# Reshaping a minibinder against a RelE/ParE family toxin

Our target was a RelE/ParE family toxin from a type II toxin-antitoxin system in Lachnospiraceae, or possibly one domain of that protein. The site lay toward its N-terminus, where a strand and helices presented hydrophobic side chains among charged ones.

The target sequence: MLNVDFYHKSNGECSVREYLDSLTPKLRTKMLRSIMLLEEFGTGLRMPYSGAIGDGIFELRSIVGNDITRVLYFFVEGNTAILTNGFTKKTQKTPAGKIKKANLYRTDYYMKNNSKE

The starting minibinder, 70 residues long: GKSREEKIIEYLEEFLKVLGIRPGTSEDLLVELFRATYEEFAKEKPELKKYSEEKLEEILRKIQEERRKR

Predicted structure:
Amino acid sequence: MLNVDFYHKSNGECSVREYLDSLTPKLRTKMLRSIMLLEEFGTGLRMPYSGAIGDGIFELRSIVGNDITRVLYFFVEGNTAILTNGFTKKTQKTPAGKIKKANLYRTDYYMKNNSKE
Amino acid sequence: GKSREEKIIEYLEEFLKVLGIRPGTSEDLLVELFRATYEEFAKEKPELKKYSEEKLEEILRKIQEERRKR
């Protein structure tokens, strides 16, 4: 089993929570179920539920049909994945700005947890 | 009878069991799952509505924290 945590900014804000809260109840429930699958299957979770998008960043997808929601994440030591940010897909490609934000949050995560380098 | 607080704890423990939430599940995920399912869950447990959702989340976090210590 994989531990799944949400990235929190230094001021306590959580981009993933804000994203989930912005979704309709149906879309929010579908993404929450995908997050539970990530917790259950860990690195065994594969397409279509998850895909690598480069540089150690992964994209989690909703588990059903007309899903348009995505959450980005990365793995850390201690059998843990950190969810960084979410977005609603408008094109086939993950927006470059969302990837840059995920990398920014990952860098910040490691800076705050420098004993785990 | 059981006190109102004891009933609420039992209901929230039932919530954890029914959804298959493990002690290792993060508090963030736990809270989001509770928020997403609270209306449906509370229909069967009207006593929960005597507490604010914020208070219920606080109790749920404490239950989860104690489960992790076991």

All structures and binding effects here were model predictions, and experiments might show something different.

The binder began by engaging the target through its second helix and the preceding loop. A script chose the mutations, and each step was built on the running best and compared with it.

## Step 1: p.Leu29Ile, p.Glu32Asp and p.Leu33Glu

We began in the binder's second helix. Leu29 rested on target Ile35, and Leu33 on target Leu32 and Met36. Binder Glu32 lay against target Phe6 and Leu20, near the like charge of Asp21.

So here was the result for this variant: it was predicted to bind far worse, with no reliable placement on the target. Putting a short acid on a hydrophobic patch was a plausible cause, but the reshaped and shortened side chains nearby could also have contributed.

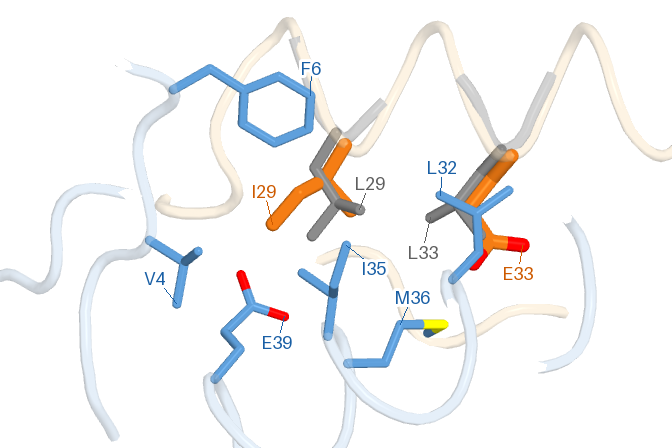
Binder p.Leu29Ile and p.Leu33Glu overlaid on the earlier pose near target Leu32, Ile35 and Met36, with old side chains gray, new ones orange and target residues blue. The close-ups each come from a single predicted structure, whose polar contacts are dashed; the description keeps to bonds found in a majority of the models.

## Step 2: p.Glu32Arg, p.Leu33Val and p.Arg35Tyr

These mutations again replaced binder Glu32, beside target Phe6 and Leu20, and binder Leu33, on target Leu32 and Met36. They also removed binder Arg35, which formed a salt bridge with target Asp21.

The predicted affinity, set against the running best, came out far behind. No dependable pose emerged. Valine has less reach than leucine and suits helices less well, though its effect could not be separated from the two changes in charge.

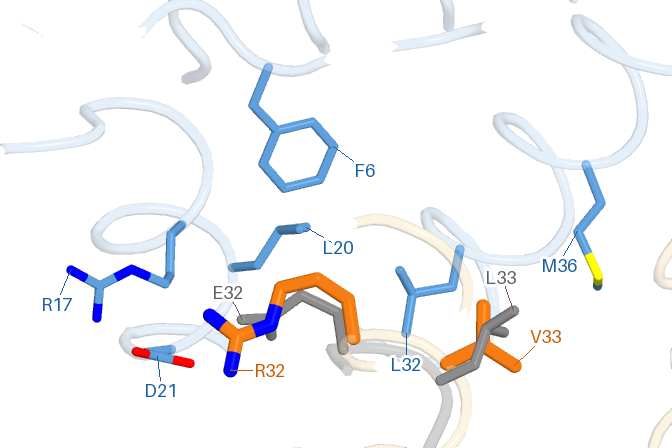
Binder p.Glu32Arg and p.Leu33Val, with target Phe6, Leu20, Asp21, Leu32 and Met36.

## Step 3: p.Leu33Lys

Next, binder Leu33 changed alone, at its seat on target Leu32 and Met36.

What p.Leu33Lys did to predicted binding was leave it much as it was. Lysine kept that packing, presumably through its hydrocarbon stem, and formed a salt bridge with target Glu39. Meanwhile, binder Thr25 lost its hold on that glutamate, so gain and loss may have cancelled. We kept leucine.

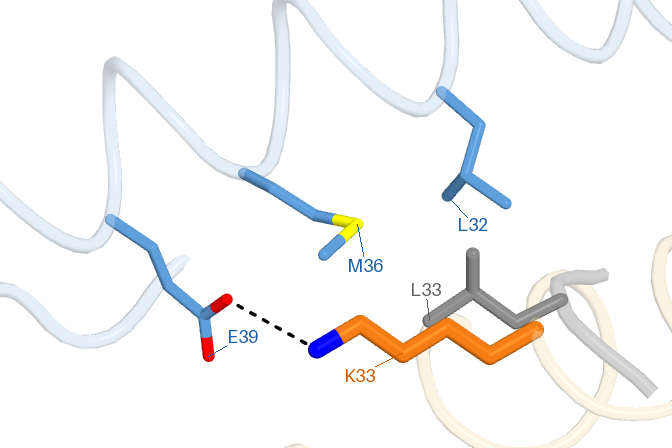
Binder p.Leu33Lys, with target Leu32, Met36 and Glu39.

## Step 4: p.Arg22Lys, p.Asp28Lys and p.Lys49Leu

Arg22, in the binder's loop, lay against target Met1. Binder Asp28, in the second helix, touched target Phe6 and hydrogen-bonded to His8. Binder Lys49, in the third helix, had no consistent partner on the target.

Introduced together, these mutations compromised the predicted affinity, and the binder's position became uncertain. The charge reversal might have disturbed the His8 contact, but no single mutation could be blamed.

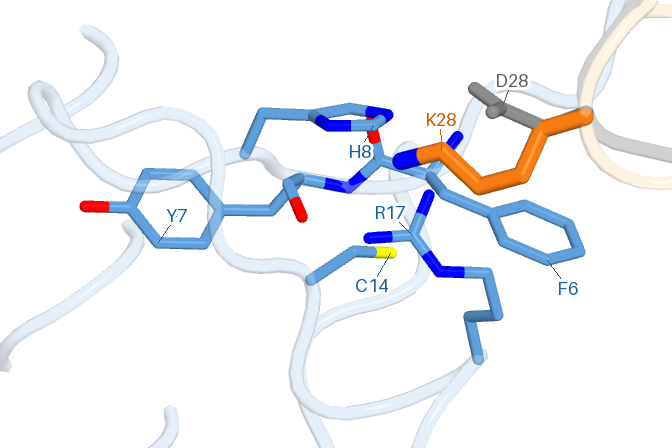
Binder p.Asp28Lys overlaid on the earlier pose, near target Phe6, His8 and Arg17.

## Step 5: p.Leu33Met

We returned to binder Leu33 and its hydrophobic partners, target Leu32 and Met36.

Here, the variant was predicted to bind about the same. Methionine covered the same residues, and binder Glu32 picked up a contact with target Arg17. Together with lysine, this suggested that the position accepted long, flexible side chains. The running best stayed unchanged.

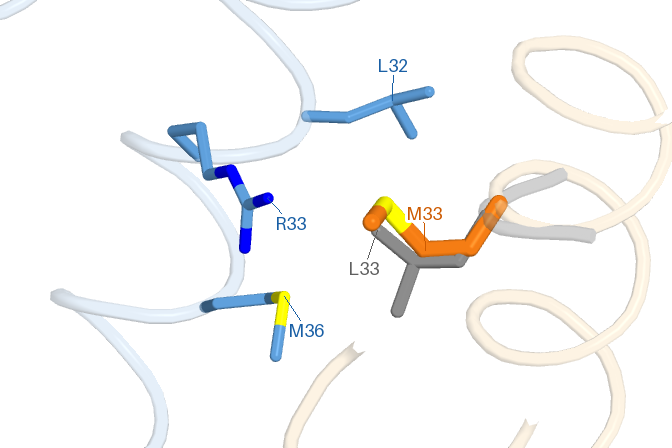
Binder p.Leu33Met, with target Leu32, Arg33 and Met36.

## Step 6: p.Arg35Gln

This mutation removed the charge from binder Arg35, the second-helix partner of target Asp21.

Against the running best, the computed affinity came out roughly even. The salt bridge disappeared and glutamine only grazed target Arg28, while binder Ala36 settled against that arginine. The bridge was apparently dispensable, perhaps because water competes well for exposed charges. With nothing gained, Arg35 stayed.

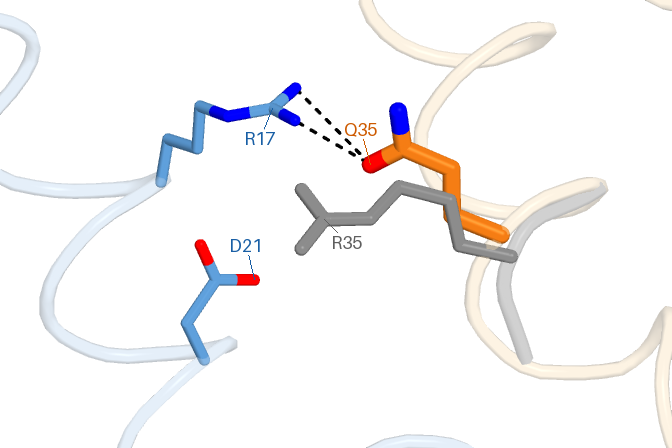
Binder p.Arg35Gln, with target Arg17 and Asp21.

## Step 7: p.Arg22Trp

Back in the binder's loop, a large aromatic replaced Arg22, which had leaned on target Met1.

The effect on predicted binding was to leave it essentially as it was. Tryptophan touched both Met1 and Glu40 of the target. A positive charge therefore seemed optional here, at least with another large side chain in its place. We retained arginine.

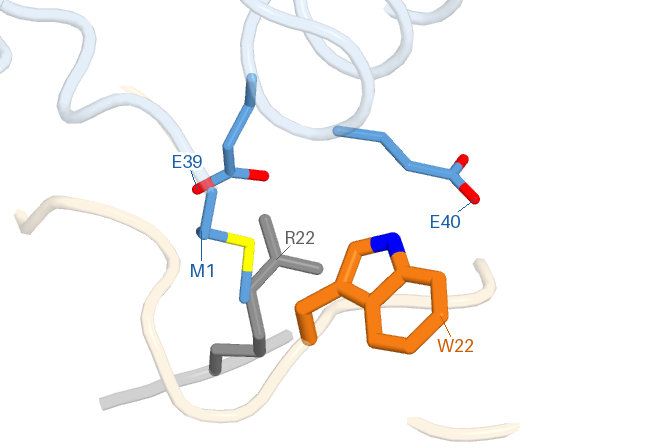
Binder p.Arg22Trp, with target Met1, Glu39 and Glu40.

## Step 8: p.Thr25Phe

Further along the loop, binder Thr25 sat against target Glu39 and hydrogen-bonded to it.

Placed in the binder, p.Thr25Phe gave a severely compromised predicted affinity, with no convincing pose. Phenylalanine lacks the hydroxyl, but step 3 had lost that hydrogen bond without harm. The ring's bulk, or a distorted loop, seemed the likelier explanation.

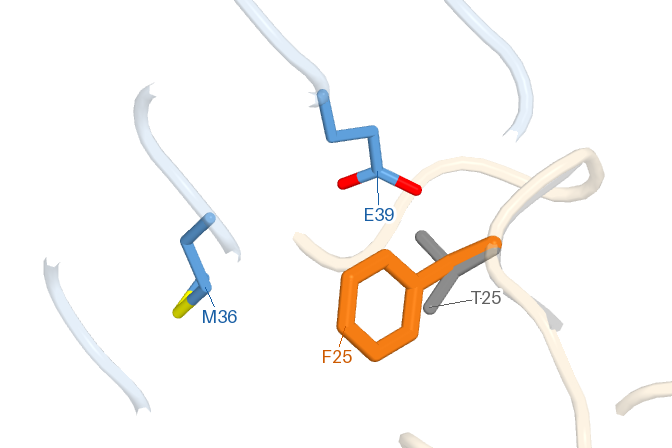
Binder p.Thr25Phe overlaid on the earlier pose, near target Met36 and Glu39.

## Step 9: p.Leu19Val

In the binder's first helix, Leu19 only brushed target Met36.

So, for the p.Leu19Val variant: it was predicted to bind better. Valine, although smaller, made proper contact with Met36, suggesting that a compact hydrophobic side chain let the surfaces fit more closely. This became the running best.

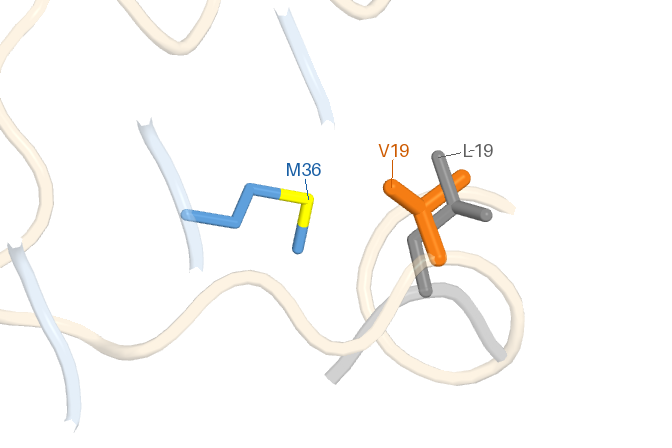
Binder p.Leu19Val, with target Met36.

## Step 10: p.Ile21Val, p.Leu33Ala and p.Thr37Ser

Now three binder side chains shrank. Ile21 in the loop and Thr37 in the second helix had no lasting target contacts, whereas Leu33 covered target Leu32 and Met36.

The modelled affinity came out behind the running best. Alanine scarcely reached those partners, Val21 only skimmed target Met36, and Ser37 remained unengaged. Binder Arg22 also lost a contact it had been making with target Glu39. Thinner packing at position 33 was a likely contributor, though it was not tested alone.

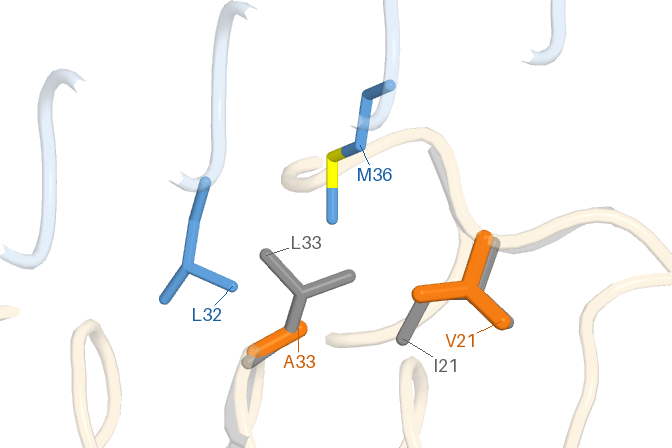
Binder p.Leu33Ala and p.Ile21Val, with target Leu32 and Met36.

## Step 11: p.Ser26Tyr

Ser26, in the binder's loop, hydrogen-bonded to the backbone of Val4 in the target's strand.

What p.Ser26Tyr did to predicted binding was weaken it greatly, leaving the docking uncertain. Tyrosine also has a hydroxyl, but holds it far out on a rigid ring. It probably could not fit where serine had approached so closely.

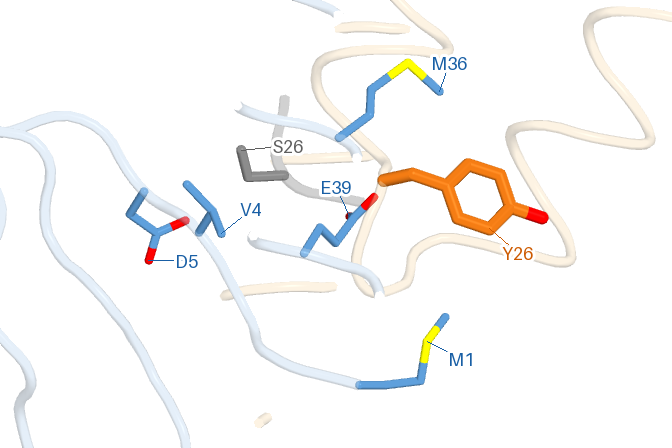
Binder p.Ser26Tyr overlaid on the earlier pose, near target Val4, Asp5 and Glu39.

## Step 12: p.Arg22Val

In the running best, binder Arg22 reached from the loop to target Met1 and Glu39, forming a salt bridge with the latter.

With p.Arg22Val introduced, the expected affinity fell sharply, and no trustworthy pose remained. Since uncharged tryptophan had been tolerated earlier, lost charge alone was an unlikely explanation. Valine may have been too short, or its branching may have strained the loop.

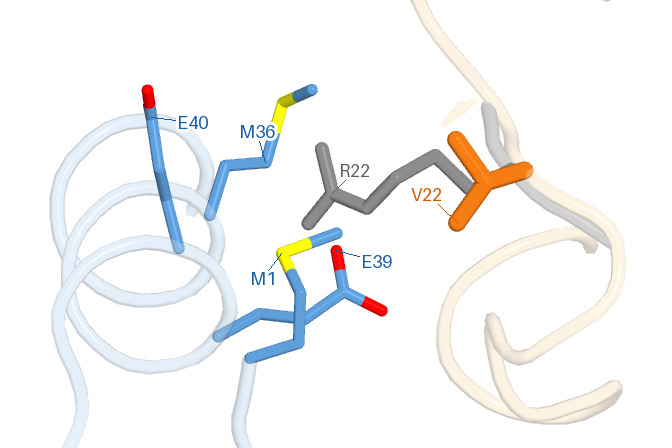
Binder p.Arg22Val overlaid on the earlier pose, near target Met1, Glu39 and Glu40.

## Step 13: p.Val18Asp, p.Asp28Lys and p.Glu39Asn

Binder Val18, in the first helix, and binder Glu39, in the second, had no regular target partners. Binder Asp28 touched target Phe6, hydrogen-bonded to His8 and by now formed a salt bridge with Arg17.

Here was the result: the variant was predicted to bind far better, and it became the running best. The pose shifted. Lys28 formed a salt bridge with target Asp5, Asn39 hydrogen-bonded to target Asp21, and Asp18 made a backbone hydrogen bond with target Arg33.

Elsewhere, binder Val19 gained target Leu32, Ile21 gained target Met36, and Ser26 made a backbone hydrogen bond with target Glu39. Binder Arg22 let go of target Met1 and Glu39.

The new side chains plausibly complemented the target's charges better, but the credit belonged to the set. Remember that p.Asp28Lys had also appeared in step 4, in different company and with the opposite outcome.

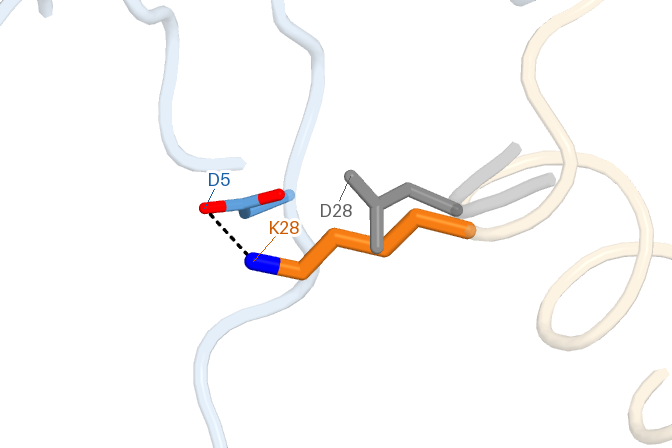
Binder p.Asp28Lys beside target Asp5, with the old binder overlaid on the new pose.

## Step 14: p.Thr37Ser

In the shifted pose, Thr37 of the binder's second helix lay against target Arg28.

The predicted affinity of p.Thr37Ser came out ahead, and we carried it forward. Serine made only glancing contact with target Arg28 and Leu32, so the contacts did not explain the gain. This mutation had been part of the unfavorable set in step 10, but here it stood alone on a different background.

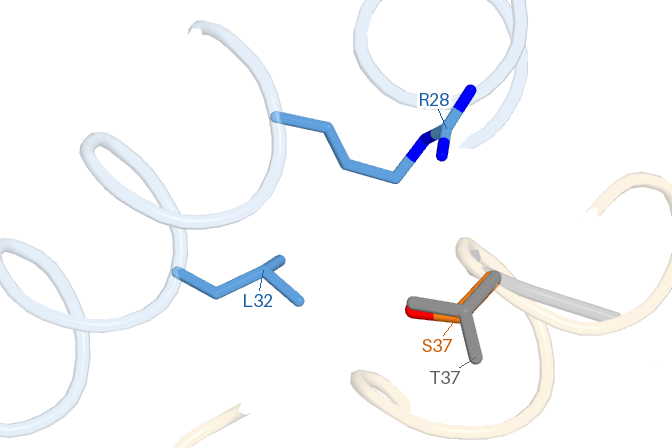
Binder p.Thr37Ser, with target Arg28 and Leu32.

## Step 15: p.Ala36Gln

Next door in the same helix, binder Ala36 nestled against target Arg17 and Leu20.

This mutation weakened predicted binding substantially, and the complex had no well-defined pose. Alanine's methyl group probably suited a close approach that left no room for a longer, polar side chain.

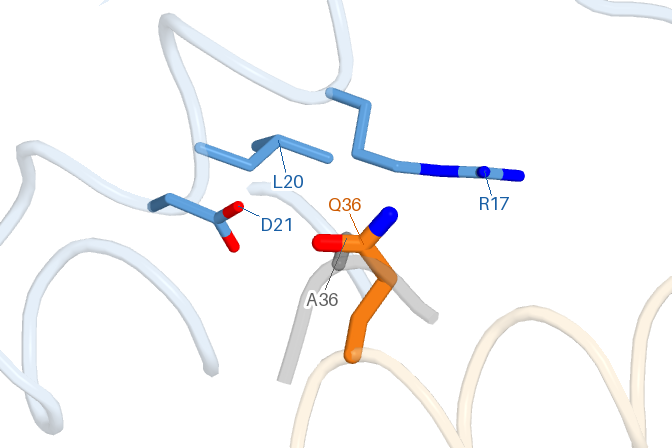
Binder p.Ala36Gln, with target Arg17, Leu20 and Asp21.

## Step 16: p.Arg22Lys

Binder Arg22 now reached from its loop to form a salt bridge with target Glu40.

Introduced alone, p.Arg22Lys gave a predicted affinity that was conserved. Lysine kept the salt bridge, as seemed reasonable for another long, positive side chain. The running best kept its arginine.

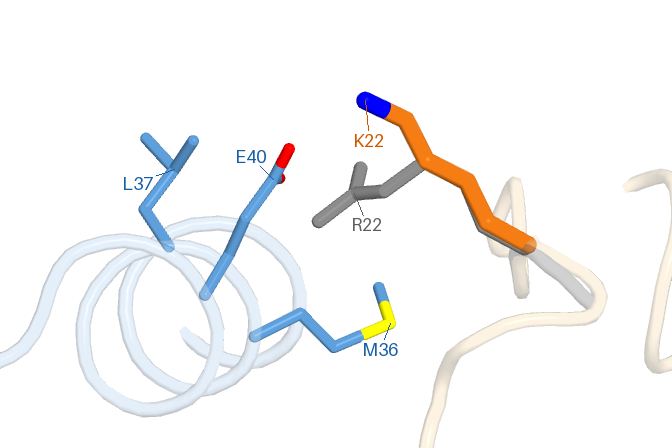
Binder p.Arg22Lys, with target Met36, Leu37 and Glu40.

## The overall best design

The design from step 14 finished best, carrying p.Val18Asp, p.Leu19Val, p.Asp28Lys, p.Thr37Ser and p.Glu39Asn. It was predicted to bind far better than the start, with a confidently modelled interface.

Its sequence: GKSREEKIIEYLEEFLKDVGIRPGTSEKLLVELFRASYNEFAKEKPELKKYSEEKLEEILRKIQEERRKR

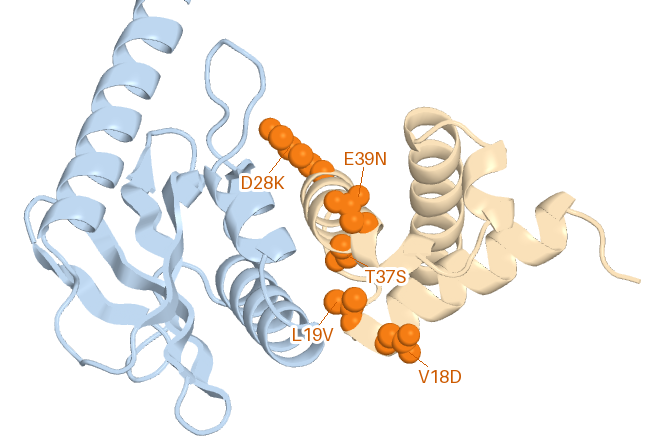
The whole final complex, with the target pale blue, the binder pale orange and side chains that differ from the start as orange spheres.

## What this target wanted from a binder

The predictions favored hydrophobic cover over target Leu32, Ile35 and Met36, supplied by binder Val19, Ile21, Leu29 and Leu33. Position 19 preferred compact valine to leucine. Position 33 accepted leucine, methionine or lysine, while shorter residues appeared only in combinations that fared worse.

Around that core, the favored design paired binder Lys28 with target Asp5, Asn39 with target Asp21, and Asp18, through a backbone hydrogen bond, with target Arg33. Those mutations were supported only as a group. Binder position 22 suited a long or large side chain, with arginine or lysine reaching target Glu40 in the final pose.

Elsewhere, the predictions favored staying small, with binder Thr25 and Ser26 in the loop and Ala36 and Ser37 in the second helix. The clearest things to avoid were aromatic rings at binder positions 25 and 26, glutamine at 36 and valine at 22.